Target, a Bacteroides RagB/SusD family nutrient uptake outer membrane protein: MDNVWAGMTEALTDQLKYGSYNYMAKCQIPSEIAYGGSVLTVNYVSTYLGNWGTMYEYVRRVNEGINKLKKYASFGQADEERLEAEMRFFRGYLYTDLLKRYKEVIIYDENLDNIKKDMPVSSEADGWNFVYNDLKYAGEHLPVDKTPNGRLTSGAAYAMLSRAMLYAERWDDARIAAEKVMEWVMN

Starting minibinder, 69 residues: DPDEAMEFLLELQIEMFSKLLEQAVEFYKNGGVPEEFYEEARAELEAAKRDLERELEEVRRRRREREEQ

Backbone model:
């Protein structure tokens, strides 16, 4: 890891509000440095989020949550978008951890028509695109919250997106997401 | 039932924050983070978790009241 990675993380941490992003950013940096990034160790998957099976159980529950949300369209559009954005943040986080450790993973989304009996792994590039789309949606639909409330914020999502894109070696996407975080902080 | 969906979403979110707390403990035990960083991150996640638990209890209260009517 070079100074670009550390500098981006420090700027994001110093300017972000409460919530899970500050914790995840602070906790993941030592892991990257200690193990040389996402390439080195399957062992991290089983000690950080649980084994492969546990991670996919969370993916299934996130997808079920998104479907329940869409089924009951009585939430109001703004609340529905925020709740979906929270679920897609978690799905993006889960798949970032999966892709860091496995490179090619099976992608399960909430569309039941996409589920086949013998699901193939997706390419690494398609996996990072799935993460990108989830975290970008989260950044666009989570609130900017200047008061503590314990919920996810747009800044947390863009910071996670920036970090995920560094793992993906998608440098321009990482920079753009980091600029979004700085825009939220300065405004 | 929108409250059933909200209960499902909140339960999942609380479990996800609990997993992040477990991860923080493991990082600290393995020397991966300074104590001050660990304590700050833990306090933030515990606060977030408590807020979600309060919201979940409110949703459960609404469901119980509706079912009793």
């Amino acid at each position: 890891m070079d100074n670009v990675w550390a500098g981006m993380t420090e700027a994001l941490t110093d300017q972000l509000k409460y919530g899970s992003y500050n914790y995840m950013a602070k906790c993941q940096i030592p892991s990257e440095i200690a193990y040389g990034g996402s390439v080195l160790t399957v062992n991290y998957v089983s000690t950080y989020l649980g084994n492969w099976g546990t991670m996919y159980e969370y993916v299934r529950r996130v997808n079920e949550g998104i479907n329940k949300l869409k089924k009951y369209a009585s939430f109001g559009q703004a609340d529905e978008e925020r709740l979906e954005a929270e679920m897609r943040f978690f799905r993006g986080y889960l798949y970032t951890d999966l892709l860091k450790r496995y490179k090619e993973v099976i992608i399960y989304d909430e569309n039941l028509d996409n589920i086949k009996k013998d699901m193939p792994v997706s390419s690494e590039a398609d996996g990072w695109n799935f993460v990108y789309n989830d975290l970008k949606y989260a950044g666009e639909h989570l609130p900017v919250d200047k008061t503590p409330n314990g919920r996810l914020t747009s800044g947390a999502a863009y910071a996670m997106l920036s970090r995920a894109m560094l793992y993906a070696e998608r440098w321009d996407d990482a920079r753009i997401a980091a600029e979004k975080v700085m825009e939220w902080v300065m405004n | 039932d929108p409250d059933e969906a909200m209960e499902f979403l909140l339960e999942l979110q609380i479990e996800m924050f609990s997993k992040l707390l477990e991860q923080a403990v493991e990082f600290y035990k393995n020397g991966g983070v300074p104590e001050e960083f660990y304590e700050e991150a833990r306090a933030e996640l515990e606060a977030a978790k408590r807020d979600l638990e309060r919201e979940l209890e409110e949703v459960r209260r609404r469901r119980r009241e509706r079912e009793e009517q």

The binder's first helix lies along a largely helical site on the target. Target Y58, V62, F75, L83, M87 and F90 supply hydrophobic surface, with charged R61, K68 and E86 alongside. The second helix reaches a target loop at G150 and R151. Every structure and binding outcome here is computed, and none is measured.

## Design 1: Q13L

The edit is Q13L, and the predicted verdict is strongly stabilizing for binding. In helix 1, Q13 hydrogen bonds to target E86 while resting against M87 and F90. Leucine gives up the bond but touches the same residues. The binder shifts, bringing its F17 and L20 onto target F90, and F17 onto target R151. This patch seems to value nonpolar packing over the hydrogen bond. This design becomes the parent, the running best on which edits are made.

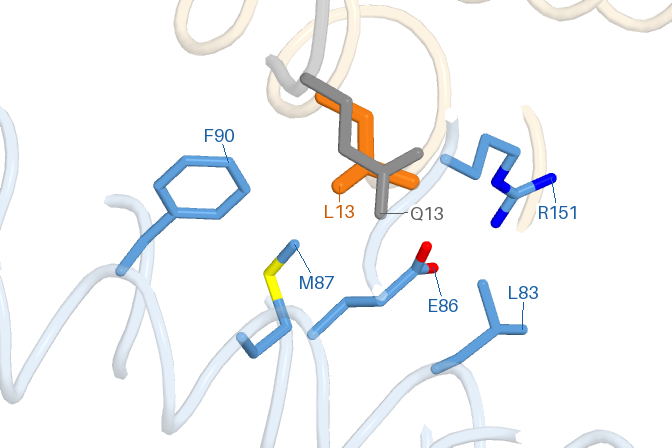
Q13L beside target E86, M87 and F90, with the old side chain gray, the new one orange and target residues blue. Throughout, dashed lines are the polar contacts of just the one model drawn; some don't hold up in repeat predictions, and the text doesn't count them.

## Design 2: M16F+L52E

The M16F+L52E variant's modelled grip is far looser than the parent's. M16 lies against target Y58, F90 and L94, whereas phenylalanine meets F89, F90 and Y93, and binder L13 and F17 lose target F90. In helix 2, E52 gains a salt bridge to target R151 but approaches the like charge of E86. Either the rigid ring or the repulsion could be responsible.

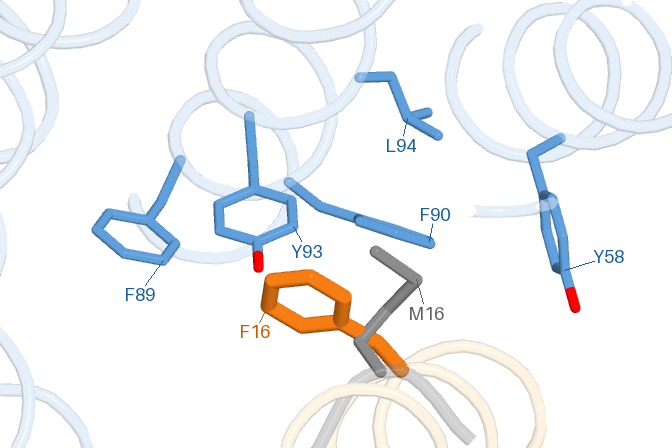
M16F among target Y58, F89, F90, Y93 and L94.

## Design 3: Q23I

If Q23I is introduced, binding is expected to stay about the same. Farther along helix 1, Q23 touches target Y23 and hydrogen bonds to Y93. Isoleucine instead meets target Y48 and L49, and binder E26 gains a hydrogen bond to that Y48. It looks like an even trade, and the parent stays.

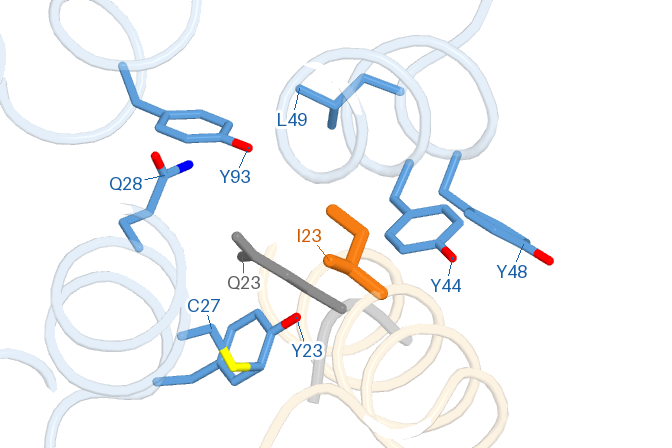
Q23I with target Y23, Y48, L49 and Y93.

## Design 4: L9Y

For L9Y, the computed verdict is destabilizing for binding. L9 nestles against target G65, L69 and M87. Tyrosine keeps M87 and hydrogen bonds to target E86 and the L83 backbone, but leaves G65 and L69. Binder M6 also loses target L83. The new bonds apparently cannot repay the loss of leucine's fit.

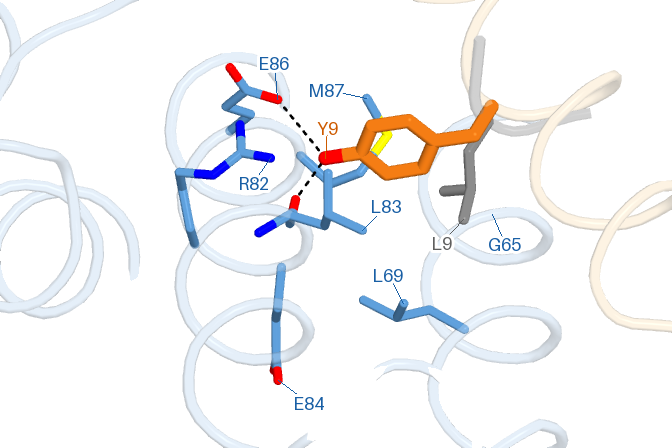
L9Y with target G65, L69, L83, E86 and M87.

## Design 5: E4R+F17W

With E4R+F17W, the predicted grip is much looser. E4 only grazes target K68, and arginine finds no lasting partner. F17 spans target F90, R151 and L152, while tryptophan retains only L152, and binder Q23 loses its bond to target Y93. The larger ring may fit poorly, though the charge reversal near target K68 could also contribute.

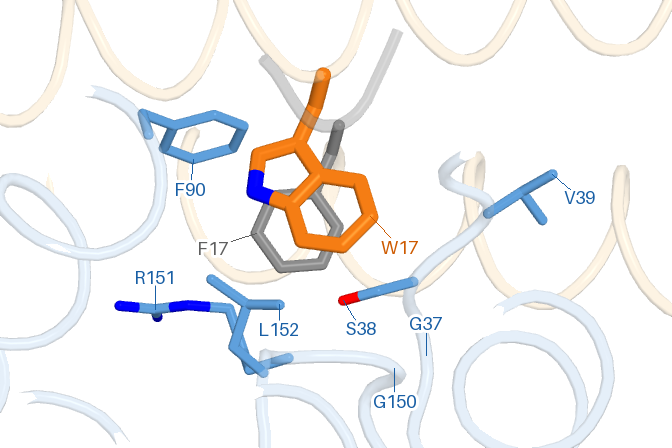
F17W near target F90, R151 and L152.

## Design 6: P2I+Q23R

Introduce P2I+Q23R and modelled binding hardly changes. At the start of helix 1, position 2 trades target S74 for Y72 and E80. R23 lies against target Y48, giving up Y23 and Y93. Gains and losses elsewhere seem to balance as the binder moves, and neither edit is kept.

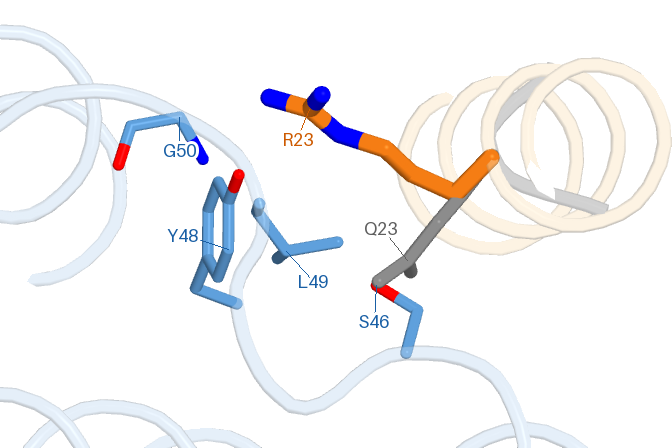
Q23R near target Y48 and L49, with the old binder laid onto the new pose.

## Design 7: D1Y+Q23R

The pair D1Y+Q23R is predicted to destabilize binding. The binder's first residue only brushes target Y72, before and after. R23 loses target Y23 but this time preserves the hydrogen bond to Y93. These contacts don't explain the decline, and since Q23R also appears in a neutral design, it cannot simply take the blame.

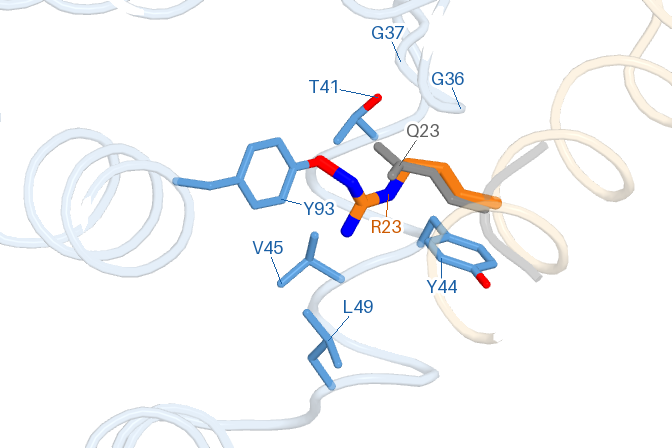
Q23R with target Y44, L49 and Y93.

## Design 8: E15I+F37Y

The E15I+F37Y variant's computed grip is no tighter or looser than before. E15 hydrogen bonds to target Y58 and forms a salt bridge with R61. Isoleucine replaces these with nonpolar contact to target Y58 and F90, which may compensate, although binder L13 and F17 lose that F90. Position 37, in helix 2, has no stable contact either way. The parent is unchanged.

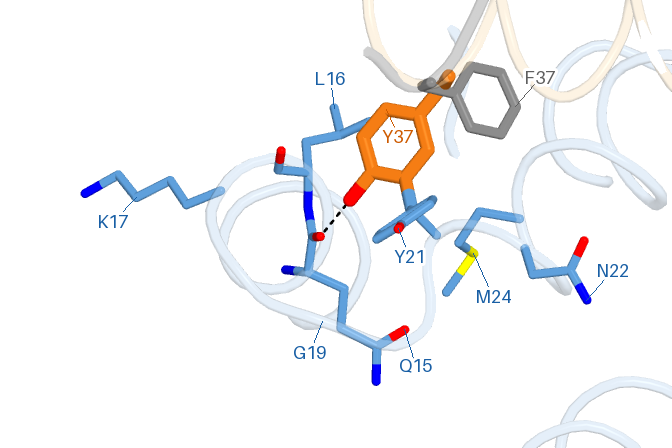
F37Y with target K17, Y21 and M24.

## Design 9: K19M+E44S

For K19M+E44S, the modelled verdict is stabilizing for binding. Methionine keeps lysine's contact with target Y58 and adds Y93, plausibly because an uncharged, flexible chain suits these rings. In helix 2, serine loses glutamate's hydrogen bond to the target G150 backbone, while binder D51 gains a salt bridge to target R151. The credit can't be divided, and both edits enter the new parent.

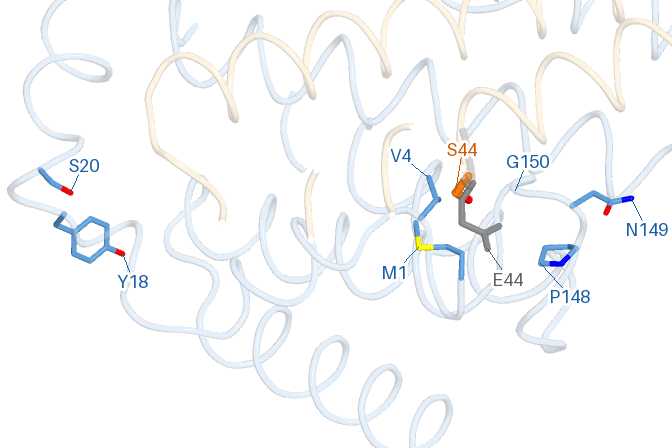
E44S beside target P148, N149 and G150.

## Design 10: G32D

G32D leaves the predicted grip about where it was. Neither glycine nor aspartate at this binder loop position holds on to the target, which fits the outcome. New contacts from binder Q23 to target L49 and binder E26 to target Y48 bring no clear benefit, and the edit is dropped.

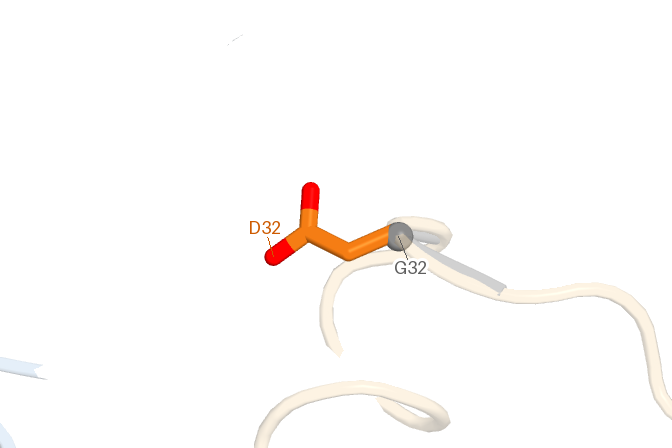
G32D, with the old binder laid onto the new pose and no target residue close enough to draw.

## Design 11: F8L+V33I

If F8L+V33I goes in, binding is expected to weaken sharply. F8 covers target E64, G65 and K68, but leucine reaches only K68. Binder loop position 33 has no steady contact in either form, so F8L is the likelier cause. Glycine leaves an open spot on the target helix, which a flat ring may cover better than a branched chain.

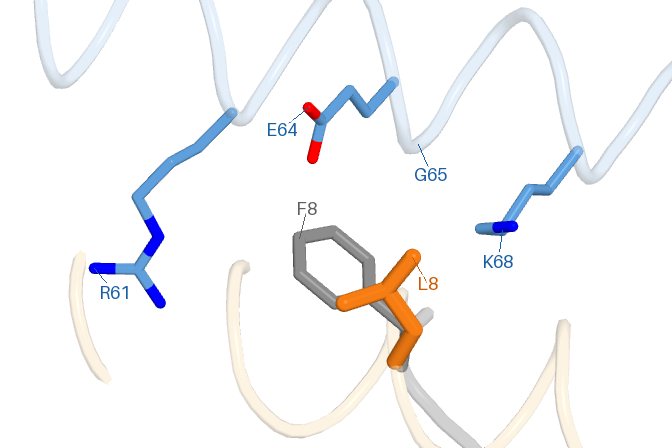
F8L facing target R61, E64, G65 and K68.

## Design 12: L12V+F27A

L12V+F27A comes out as stabilizing for binding in the prediction. Valine keeps leucine's contacts with target R61, V62 and M87, and position 27 has no persistent partner before or after. Elsewhere, binder F8 gains target R61, L9 gains target F75, and M16 gains target V62. A smaller residue at 12 may let helix 1 settle better, though F27A could contribute. Both edits carry forward.

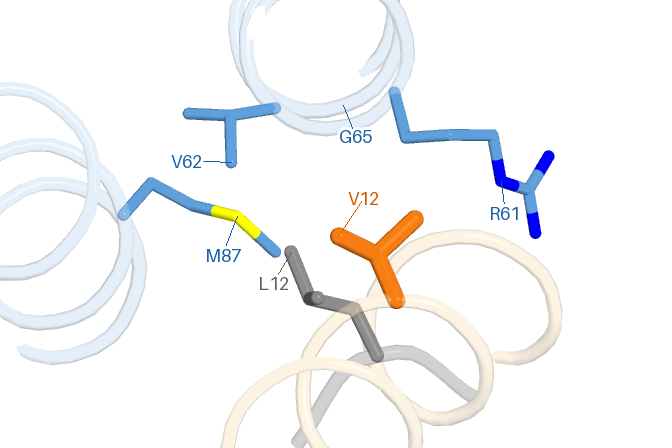
L12V against target R61, V62, G65 and M87.

## Design 13: A41L+A47S

The modelled grip of A41L+A47S roughly matches the parent's. In helix 2, A41 skims target T41, whereas leucine reaches Y35. Position 47 goes from resting on target N149 to hydrogen bonding with its backbone. These contacts may be too peripheral to matter, and the parent stays.

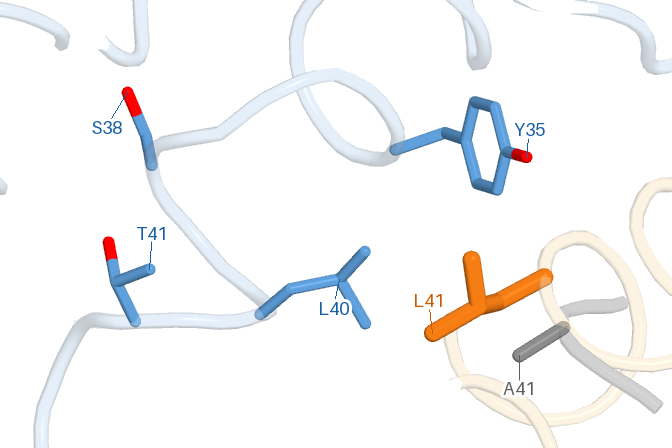
A41L near target Y35, S38 and T41.

## Design 14: A48G

With A48G introduced, computed binding stays about level. Removing the methyl group costs packing against target G150 and R151, but the backbone hydrogen bond with target N149 survives. That bond needs no side chain, which may explain the tolerance. Alanine is retained.

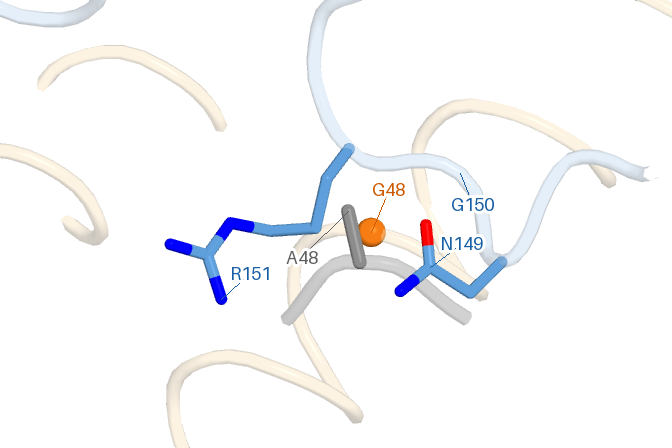
A48G beside target N149, G150 and R151.

## Design 15: L9F+M19F

For L9F+M19F, the predicted verdict is strongly destabilizing for binding. F9 keeps target G65, L69 and M87 but swaps F75 for L83, and binder P2 also loses target F75. F19 keeps target Y58, Y93 and L94 but loses L49. These modest changes don't fully explain so large a drop, though poor tolerance of a ring at 9 would agree with L9Y.

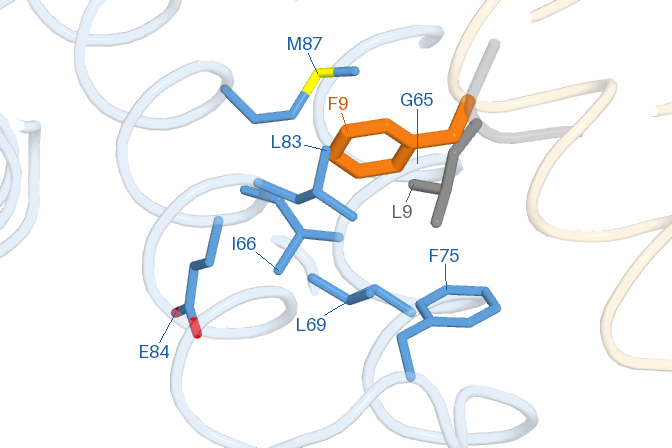
L9F among target G65, L69, F75, L83 and M87.

## Design 16: F8Q+F37H

The F8Q+F37H variant's expected grip is looser than the parent's. Glutamine hydrogen bonds to target K68 but abandons the ring's contacts with R61, E64 and G65. Position 37 merely moves from grazing target Y44 to grazing Y35, so suspicion again falls on the missing ring.

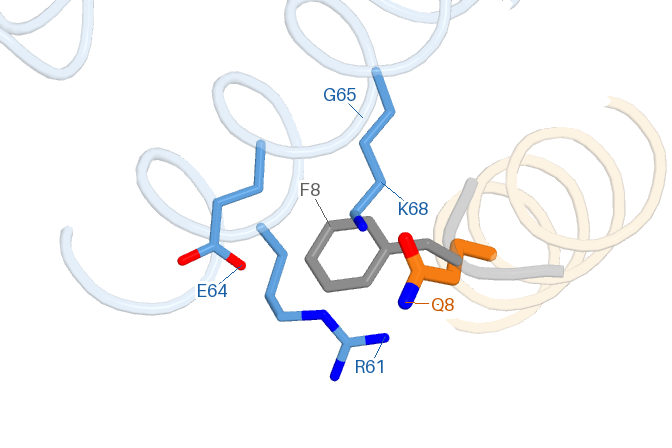
F8Q with target R61, E64, G65 and K68.

## Design 17: D1A+F8N

If D1A+F8N is introduced, binding is predicted to weaken. Alanine sits more firmly on target Y72 than aspartate does, but asparagine keeps only target K68 from the stretch F8 covers. The binder holds its overall position, which suggests a local loss of packing.

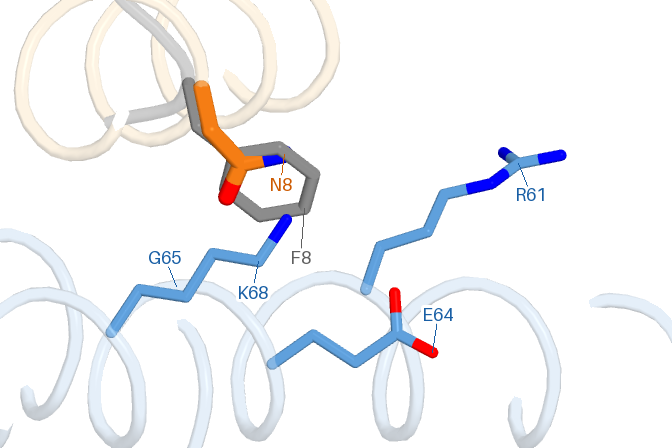
F8N with target R61, E64, G65 and K68.

## Design 18: F8Y+L9A

For F8Y+L9A, the computed verdict is neutral for binding. Tyrosine preserves the ring's contacts and adds hydrogen bonds to target R61 and E64. Alanine loses target G65, L69 and F75 and touches L83 and M87, while binder A5 moves onto target K68 and L69. Gains at 8 may offset losses at 9, or both edits may be harmless. Neither is kept.

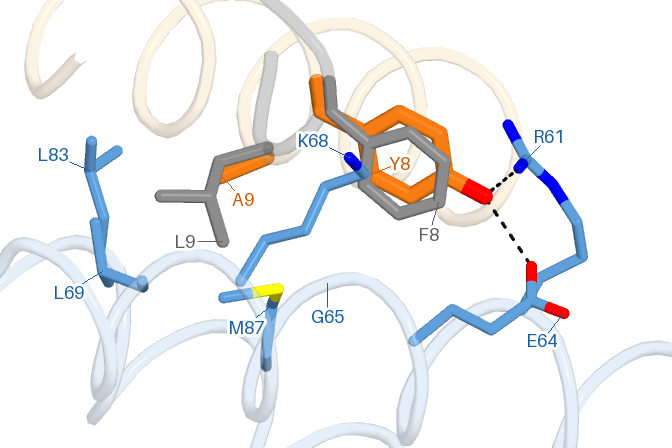
F8Y+L9A with target R61, E64, L69, L83 and M87.

## What this target wants

The best design is design 12, which carries L12V+Q13L+K19M+F27A+E44S. Its interface is modelled with confidence, and it is predicted to bind far better than the start.

Its sequence: DPDEAMEFLLEVLIEMFSMLLEQAVEAYKNGGVPEEFYEEARASLEAAKRDLERELEEVRRRRREREEQ

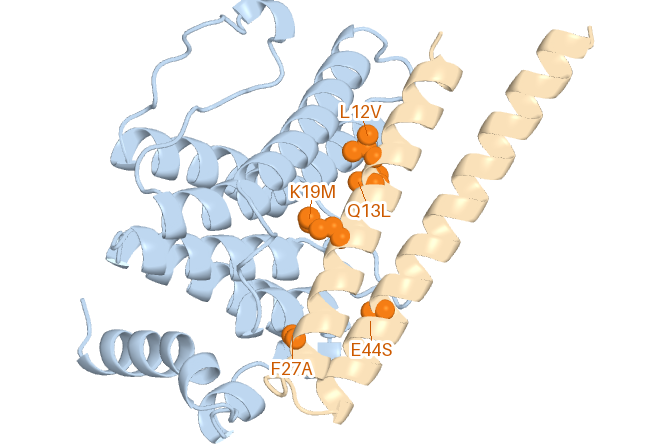
The final complex, with the target pale blue, the binder pale orange and side chains that differ from the start as orange spheres.

The predictions favor a hydrophobic face on helix 1 with carefully sized side chains. The clearest case is leucine over glutamine at 13, against target M87 and F90. Most other evidence comes from paired edits. It favors an aromatic ring at 8 over target G65, leucine at 9, compact valine at 12, flexible methionines at 16 and 19 near target Y58, and phenylalanine at 17 between target F90 and R151.

Around that face, the final model pairs binder E15 with target R61, and binder D51 and E55 with target R151, although E15 appears replaceable. Binder positions 23, 32 and 48 each tolerate a substitution without gain.

The predictions argue against removing the ring at 8 or adding one at 9, and more tentatively against phenylalanine at 16 or 19, tryptophan at 17, and an acid at 52 near target E86. At 8, 9 and 13, designs that have a hydrogen bond in place of well-fitted nonpolar packing are predicted to bind less well.